# Designing a nanobody against aminoglycoside N(6')-acetyltransferase type 1

Target sequence: MIQKAEAKDINILAKLASLLWNNHTINELIEEFSKIMSSQKAQFFIKYENDIPVGFAQCQLRYDYVEGSETSPVGYLEGIFVKSEYRNKGYAKELLAECELWAKDNGCREFASDCEINNKNSFQFHKAMNFIEVNRIICFIKKL

Starting nanobody binder, with both chains numbered sequentially and no antibody scheme applied: EVQLVESGGGLVQAGGSLRLSCVASGIFFRRRRYAWYRQPPGNERDWVATIDRGRIHYADSVKGRFTVSRDNAKNTLYLQMNSLEPEDTATYYCWDSWLFIWGQGTLVTVSS

Backbone model:
């Protein structure tokens, strides 16, 4: 079962999100998610299996610039995560579908996302979900 | 508390240069997407530029004249404005697209 997350669900979201974004504390995530939710320009979804929270997705409206877009705002998948023991059951596809419906209900005609180039699972997920690759970047740094 | 504070605005003659700063305070989140907007007197806010990690995109009206940069150690976003024209007169805002937070703005006036 997928639910739209509310303010009461922030602790559940932060715990799940800390597994995806493990360089942030749970308290940092709670604080940021509270501001994001109050904006009303974002939506979180939680996937439950037998009343256990097993995954989440975060989508937002983006107005400024989205690679490859021709409309504004664009619905944007900011994060998606399913616990490893619950993968390959279609849960990420279900979470994405809810994000896309939310974006459509908010007037979006395009939906976009990104992933790091070395994240092959995310890349294959996006291809399977019919996203079109519109750009790649290669970042360089030099120590002086 | 998370805040964005712009500075560096002022009066400058046409053809001049100005450098704006936007200091972000509070908890810094990994997804670092910021934009510059401007609001000319009596008009709506117009997009100027976006920085998303290593990518920078400019509105056509400022391309080649404005440069965005950032200093992650100082949590500061910069807008270098060169070859300024009277049409660049506006209040300039920085925007955190992750948290949906605007700064309070800094006024730039370009006189002929």

All structures and outcomes here are computed rather than measured, so real binding may differ.

## Design 1

Problem. In the binder's CDR3, Leu99 rests against target Glu32 and Ile36, and Phe100 against target Ser39, Lys41 and Gln60. Categorise the predicted effect of Leu99→Ile + Phe100→Tyr: affinity-enhancing, affinity-reducing or affinity-neutral.

Solution. Affinity-enhancing in the prediction, so this design becomes the current lead. Ile99 touches target Lys35 and Ile36. Tyr100 keeps the ring's packing and adds hydrogen bonds to target Gln60 and the backbone of Lys41 and Leu61. The new hydroxyl plausibly helps, though neither edit is tested alone.

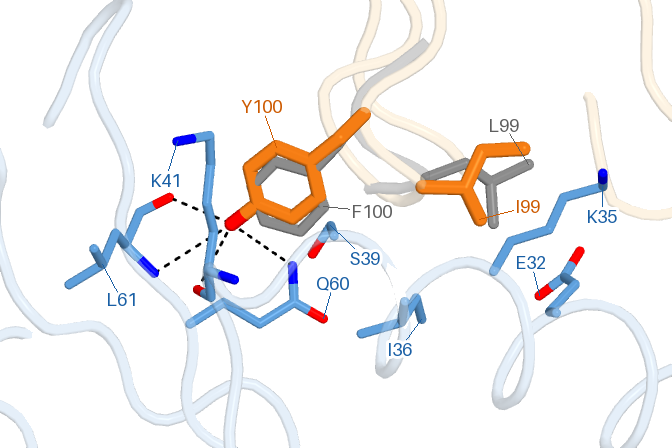
Leu99→Ile + Phe100→Tyr near target Lys35, Ile36, Lys41 and Gln60, with old side chains gray, new ones orange and target residues blue. Dashes in these pictures mark polar contacts in a single prediction; the discussion ignores those that don't recur across predictions.

## Design 2

Problem. Binder Ala35, in CDR1, touches target Asp64, while binder Tyr100 packs and hydrogen-bonds around target Lys41 and Gln60. Could Ala35→Ser + Tyr100→Arg cost the binder some of its predicted grip?

Solution. Yes, the modelled grip loosens greatly, and the current lead stays. No reliable bound arrangement emerges. Placing a positive charge near target Lys41 may be unfavorable, but this design cannot separate the two edits.

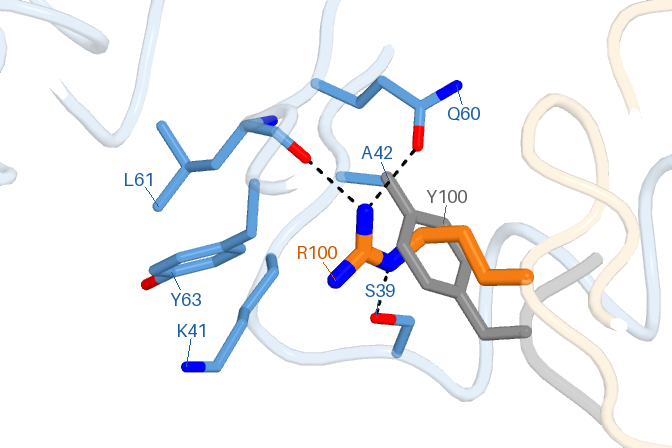
Tyr100→Arg with target Ser39, Lys41, Gln60 and Leu61.

## Design 3

Problem. Binder Ala35 offers only a methyl group to target Asp64. Is the Ala35→Asn variant predicted to bind less well than the current lead?

Solution. Yes, less well by prediction, and the edit is dropped. Asn35 and binder Ser97 both form hydrogen bonds to target Asp64, but binder Thr50 loses its own. The larger amide may disturb an arrangement that already suits this aspartate.

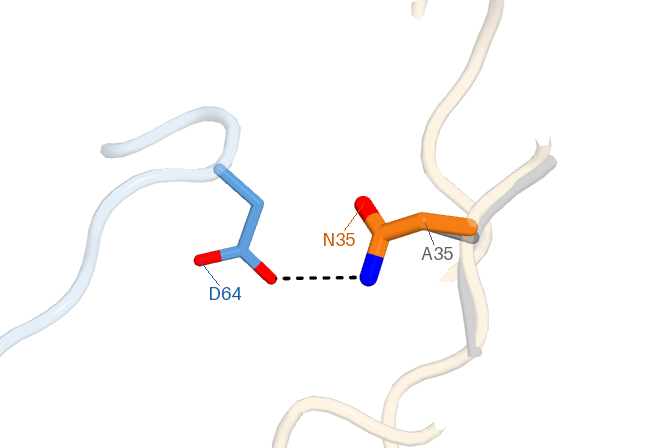
Ala35→Asn beside target Asp64.

## Design 4

Problem. Binder Asp52, in CDR2, forms a salt bridge with target Arg62. Evaluate the effect of Asp52→Pro on predicted affinity.

Solution. Predicted affinity decreases sharply, so Asp52 stays. The binder's placement becomes uncertain. Proline removes the negative charge and restricts the backbone, and either change could unsettle the loop.

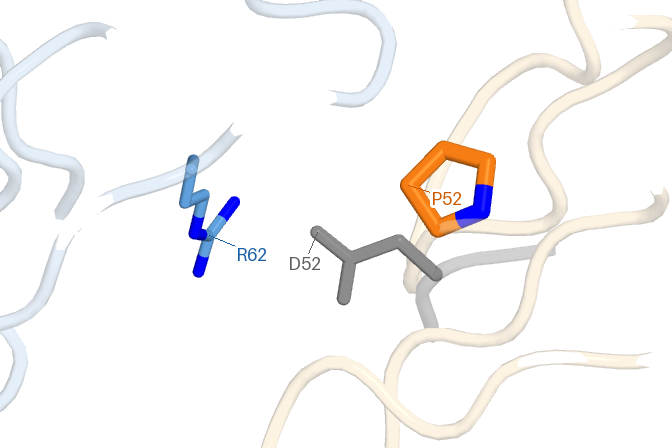
Asp52→Pro near target Arg62.

## Design 5

Problem. Binder Arg33, in CDR1, lies against target Arg62 despite their like charges and forms a salt bridge with target Glu78. State how Arg33→Leu alters the modelled interaction.

Solution. The modelled interaction is greatly diminished, and the current lead stands. There is no dependable docking to inspect. Leucine cannot pair with target Glu78, which probably costs more than relieving the repulsion gains.

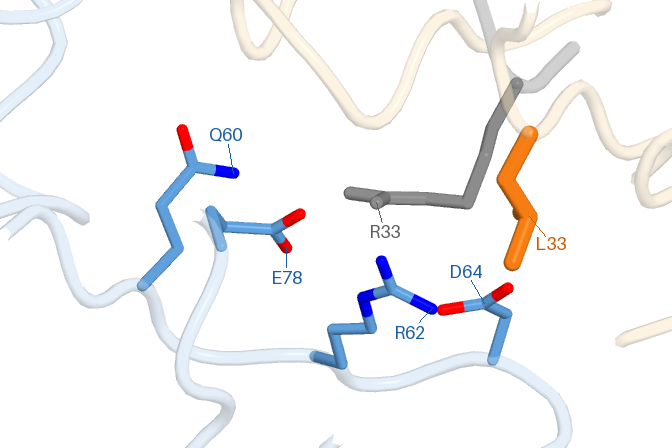
Arg33→Leu among target Gln60, Arg62, Asp64 and Glu78.

## Design 6

Problem. Binder Phe28, in CDR1, contacts target His24, Leu29 and Glu32. Binder Arg53, in CDR2, pairs with target Asp114 and sits near target Arg62. Might Phe28→His + Arg53→Trp be expected to bind more poorly?

Solution. Yes, much poorer binding is expected, and neither edit is kept. His28 only grazes target His24, and Trp53 finds no consistent partner. Hydrophobic packing and a salt bridge disappear together, so either loss could be responsible.

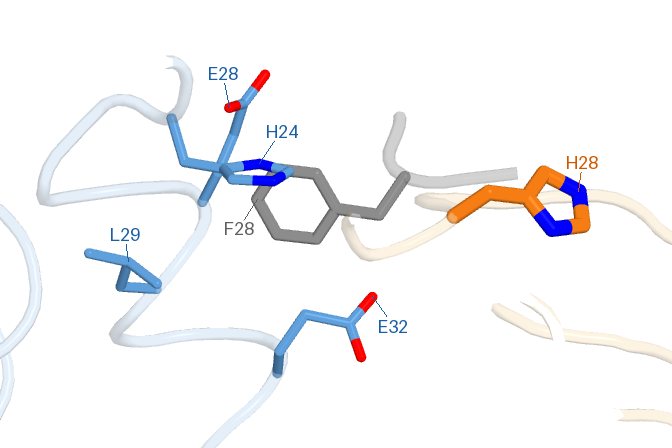
Phe28→His with target His24, Glu28, Leu29 and Glu32.

## Design 7

Problem. Binder Arg31, in CDR1, touches target Trp21 and hydrogen-bonds to target His24. Binder Tyr100 bonds to target Gln60 and nearby backbone. Categorise Arg31→Tyr + Tyr100→Trp as predicted to enhance, reduce or preserve affinity.

Solution. Strongly affinity-reducing in the prediction, so the current lead is unchanged. Tyr31 makes no lasting contact. Trp100 lies against target Ser39, Lys41 and Tyr63, but without tyrosine's hydrogen bonds. Both rings seem poor substitutes, though their separate costs are unknown.

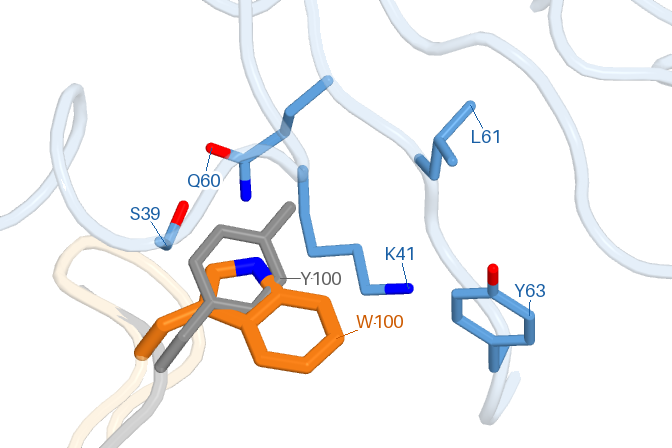
Tyr100→Trp with target Ser39, Lys41, Gln60 and Tyr63.

## Design 8

Problem. Binder Ser97, in CDR3, only brushes target Gln60 and Asp64. Could Ser97→Lys weaken the binder's modelled hold?

Solution. Yes, the modelled hold weakens severely, and Ser97 remains. The prediction settles on no trustworthy complex. Although target Asp64 offers an opposite charge, lysine may be too long for the space or be repelled by target Arg62.

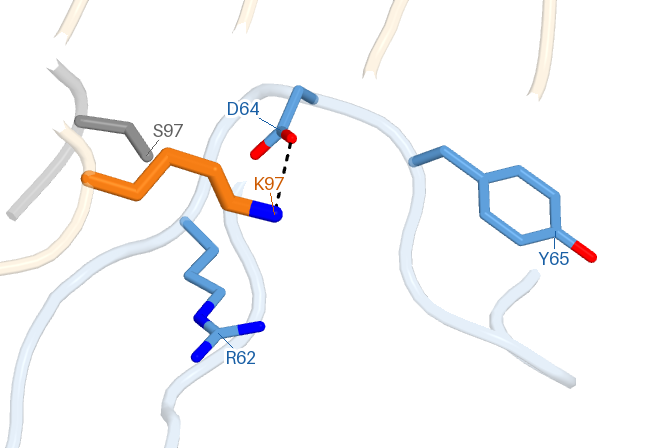
Ser97→Lys near target Arg62, Asp64 and Tyr65.

## Design 9

Problem. Binder Asp52 pairs with target Arg62 in the current lead. Does the Asp52→Tyr variant bind less well in the prediction?

Solution. Yes, it is predicted to bind far less well and is set aside. Tyr52 touches and hydrogen-bonds to target Asp114, and binder Arg53 gains a salt bridge with target Glu116. However, the pairing with target Arg62 goes, as does binder Tyr100's hydrogen bond to target Gln60. Taken with proline, this suggests that a small acidic residue suits position 52.

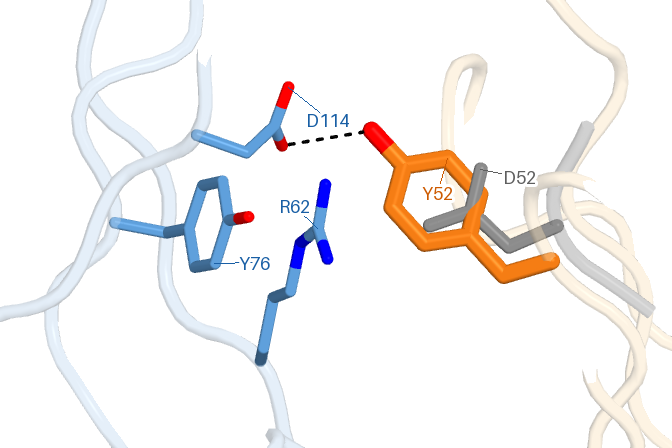
Asp52→Tyr among target Arg62, Tyr76 and Asp114.

## Design 10

Problem. Binder Ser97 makes only glancing contact with target Gln60 and Asp64. Evaluate the effect of Ser97→Arg on computed affinity.

Solution. Computed affinity falls steeply, and the current lead stays. As with lysine, the binder cannot be placed reliably. The position appears intolerant of long, positive side chains, though size and charge cannot be told apart.

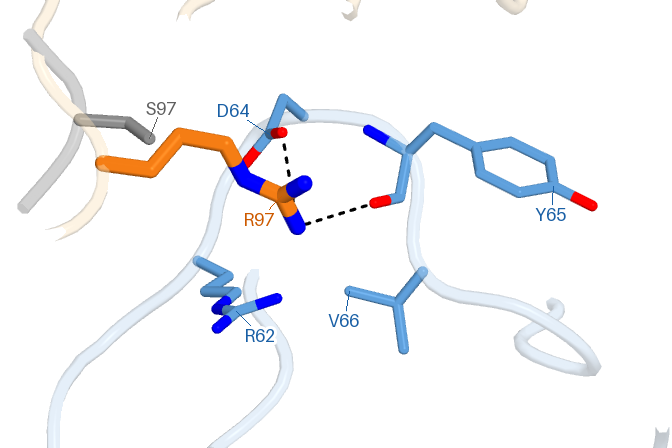
Ser97→Arg near target Arg62, Asp64, Tyr65 and Val66.

## Design 11

Problem. Binder Trp98, in CDR3, contacts target Trp21, Ile36, Gln58 and Glu78. It hydrogen-bonds to target Glu32 and, through its backbone, to Gln60, which binder Tyr100 also bonds to. State how Trp98→Phe + Tyr100→Phe alters the predicted interaction.

Solution. The predicted interaction is diminished, and both edits are dropped. Phe98 touches target Glu32, Ile36 and Glu78 and keeps the backbone bond, while Phe100 retains its packing. Neither side chain can hydrogen-bond, which likely matters on this polar surface, though the cost cannot be assigned to one position.

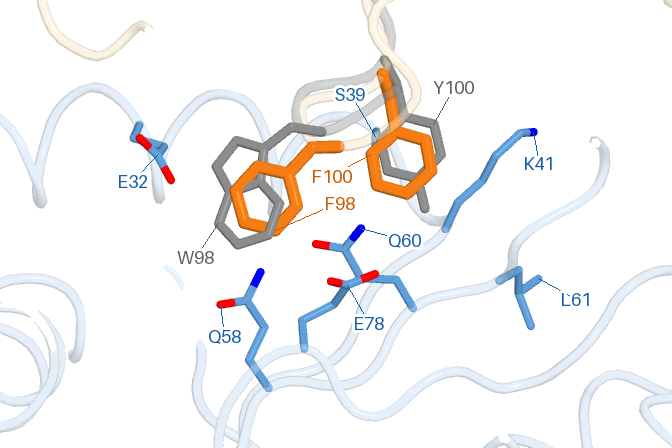
Trp98→Phe + Tyr100→Phe with target Glu32, Lys41, Gln58, Gln60 and Glu78.

## Design 12

Problem. Binder Trp98 spans target Trp21, Ile36, Gln58 and Glu78, donating a hydrogen bond to target Glu32. Might the Trp98→Tyr variant be expected to bind more poorly?

Solution. No, it is expected to bind better and becomes the current lead. Tyr98 hydrogen-bonds to target Gln58 as well as Glu32, keeps the backbone bond, and lies against target Ile36, Gln60 and Glu78. A hydroxyl can both donate and accept, which may suit this site.

The binder's CDR1 contacts also shift: Phe29 meets target Glu31 and Glu32, and Arg30 meets target Trp21. Binder Arg32 and Asp52 lose their salt bridges, so Asp52's pairing with target Arg62 seems dispensable here.

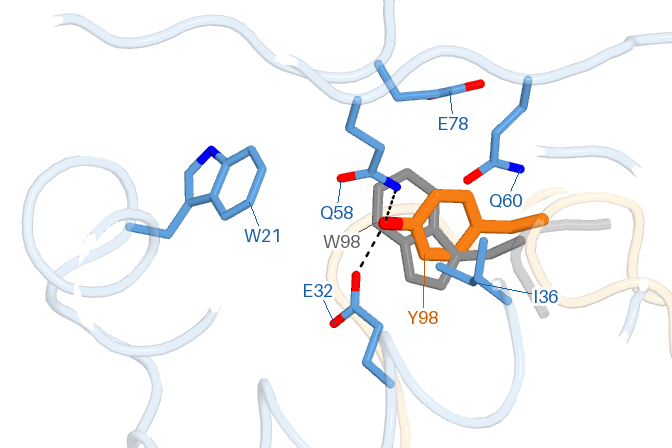
Trp98→Tyr among target Trp21, Glu32, Ile36, Gln58 and Gln60.

## Design 13

Problem. Binder Ile101, in CDR3, just grazes target Lys35. Categorise the modelled effect of Ile101→Thr: affinity-enhancing, affinity-reducing or affinity-neutral.

Solution. Affinity-reducing as modelled, so Ile101 stays. Thr101 touches target Lys35 just as lightly, so direct contacts do not explain the result. The effect may be indirect: binder Phe29 and Arg30 lose their newly gained contacts, although binder Asp52 recovers its salt bridge.

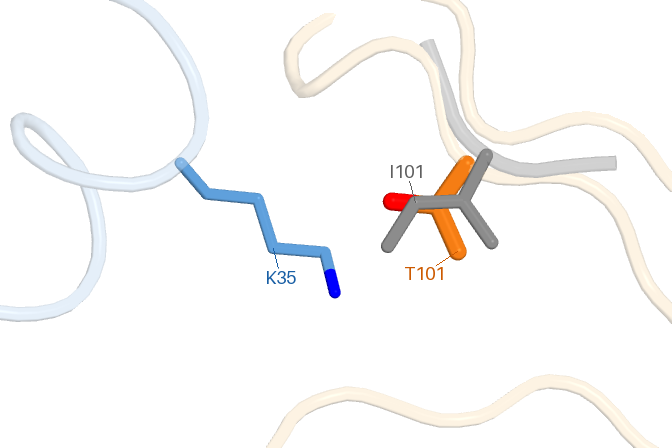
Ile101→Thr beside target Lys35.

## Design 14

Problem. Binder Arg55, in CDR2, pairs with target Glu67 and touches target Ile137. Binder Tyr98 hydrogen-bonds to target Glu32 and Gln58 and packs beside Ile36. Could Arg55→His + Tyr98→Ile loosen the predicted grip?

Solution. Yes, the predicted grip loosens greatly, and the current lead stands. His55 makes a hydrogen bond to target Glu67 in place of the salt bridge, and Ile98 keeps only the backbone bond to target Gln60. Losing the polar ring is probably costly, but the edit at position 55 may contribute too.

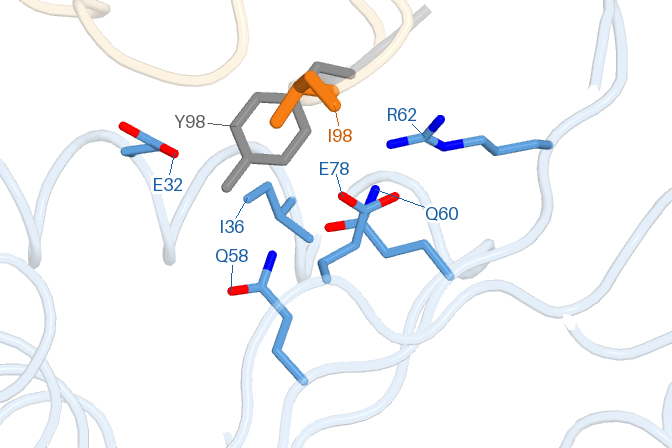
Tyr98→Ile with target Glu32, Ile36, Gln58 and Gln60.

## Design 15

Problem. In the current lead, binder Arg31 forms salt bridges with target Glu78 and Asp114, hydrogen-bonds to the Glu78 backbone, and sits near the like-charged target Arg62. Is the Arg31→Lys variant predicted to bind less well?

Solution. No, it is predicted to bind better and becomes the current lead. Lys31 keeps both interactions with target Glu78, remains near Arg62 and gives up Asp114. Binder Arg30 gains a backbone hydrogen bond to target Glu32, and binder Ile101 settles against target Lys35. The smaller charged group may let its neighbors fit better, since its own contacts do not explain the gain.

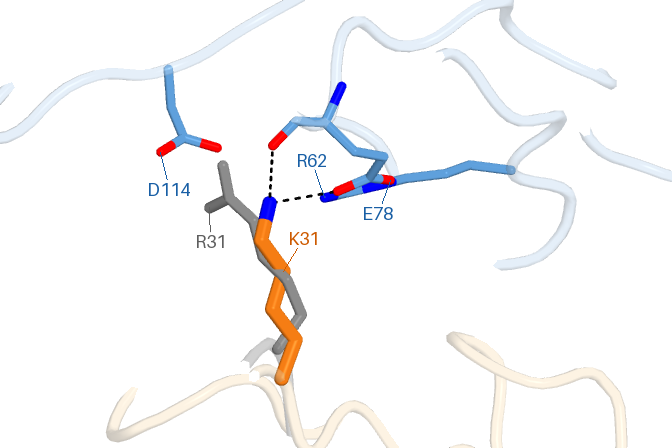
Arg31→Lys among target Arg62, Glu78 and Asp114.

## Design 16

Problem. Binder Tyr100 rests against target Ser39, Lys41 and Gln60, hydrogen-bonding to Gln60 and the backbone of Lys41 and Leu61. Evaluate the effect of Tyr100→Arg alone on predicted affinity.

Solution. Predicted affinity decreases sharply, so Tyr100 stays. Arg100 hydrogen-bonds to target Ser39, Gln60 and the Leu61 backbone, but not the Lys41 backbone. Binder Ala35 and Tyr37 also lose contact with target Asp64. Hydrogen bonding alone seems insufficient, and a neutral ring probably fits beside target Lys41 better than a flexible cation.

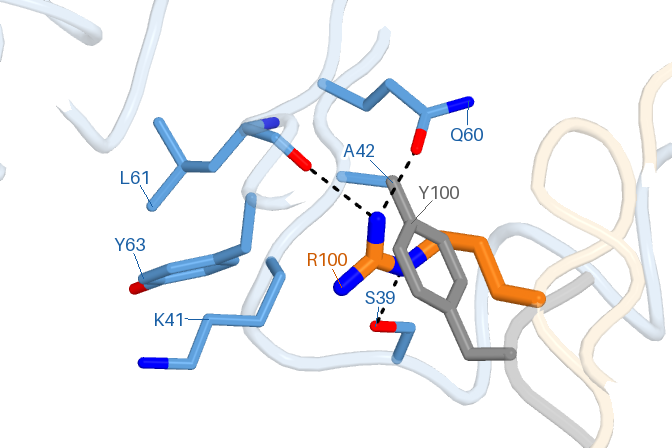
Tyr100→Arg with target Ser39, Lys41, Gln60 and Leu61.

## The resulting binder

The best design overall is design 15, carrying Arg31→Lys + Trp98→Tyr + Leu99→Ile + Phe100→Tyr. It is predicted to bind far better than the starting nanobody, with a confidently modelled interface.

Final sequence: EVQLVESGGGLVQAGGSLRLSCVASGIFFRKRRYAWYRQPPGNERDWVATIDRGRIHYADSVKGRFTVSRDNAKNTLYLQMNSLEPEDTATYYCWDSYIYIWGQGTLVTVSS

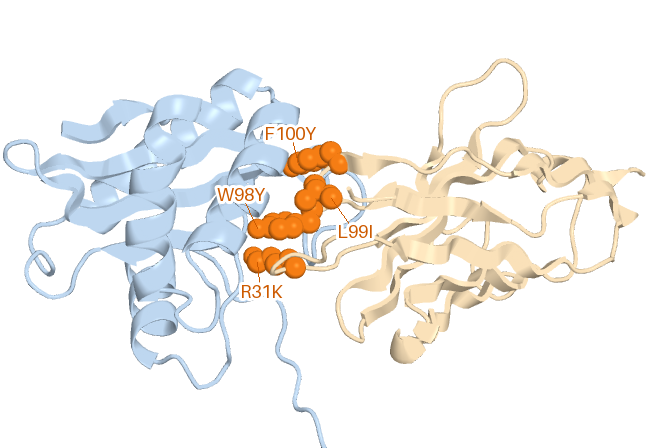
The whole final complex, with the target pale blue, the binder pale orange and side chains that differ from the start as orange spheres.

## What this target wants from a binder

The predictions favor neutral, hydrogen-bonding rings in CDR3. Binder Tyr98 engages target Glu32 and Gln58, while binder Tyr100 engages target Gln60 and the backbone of Lys41 and Leu61. Binder Ile99, Ile101 and Phe29 supply hydrophobic contact along target Lys35.

They also favor positive side chains facing the target's acidic residues: binder Arg30 at Glu32, Lys31 and Arg33 at Glu78, and Arg53 at Asp114. Lysine is preferred to arginine at position 31, whereas Arg30 is never varied and Arg53 only alongside another edit. Around target Asp64 and Tyr65, the modelled interface rests on the binder's small Ala35 and Thr50 and aromatic Tyr37, Trp47, His57 and Trp95.

On these predictions, the binder should avoid long cations at positions 97 and 100, leucine at 33, proline or tyrosine at 52, asparagine at 35 and threonine at 101. The favored edits are conservative ones that refine the fit while preserving each side chain's character.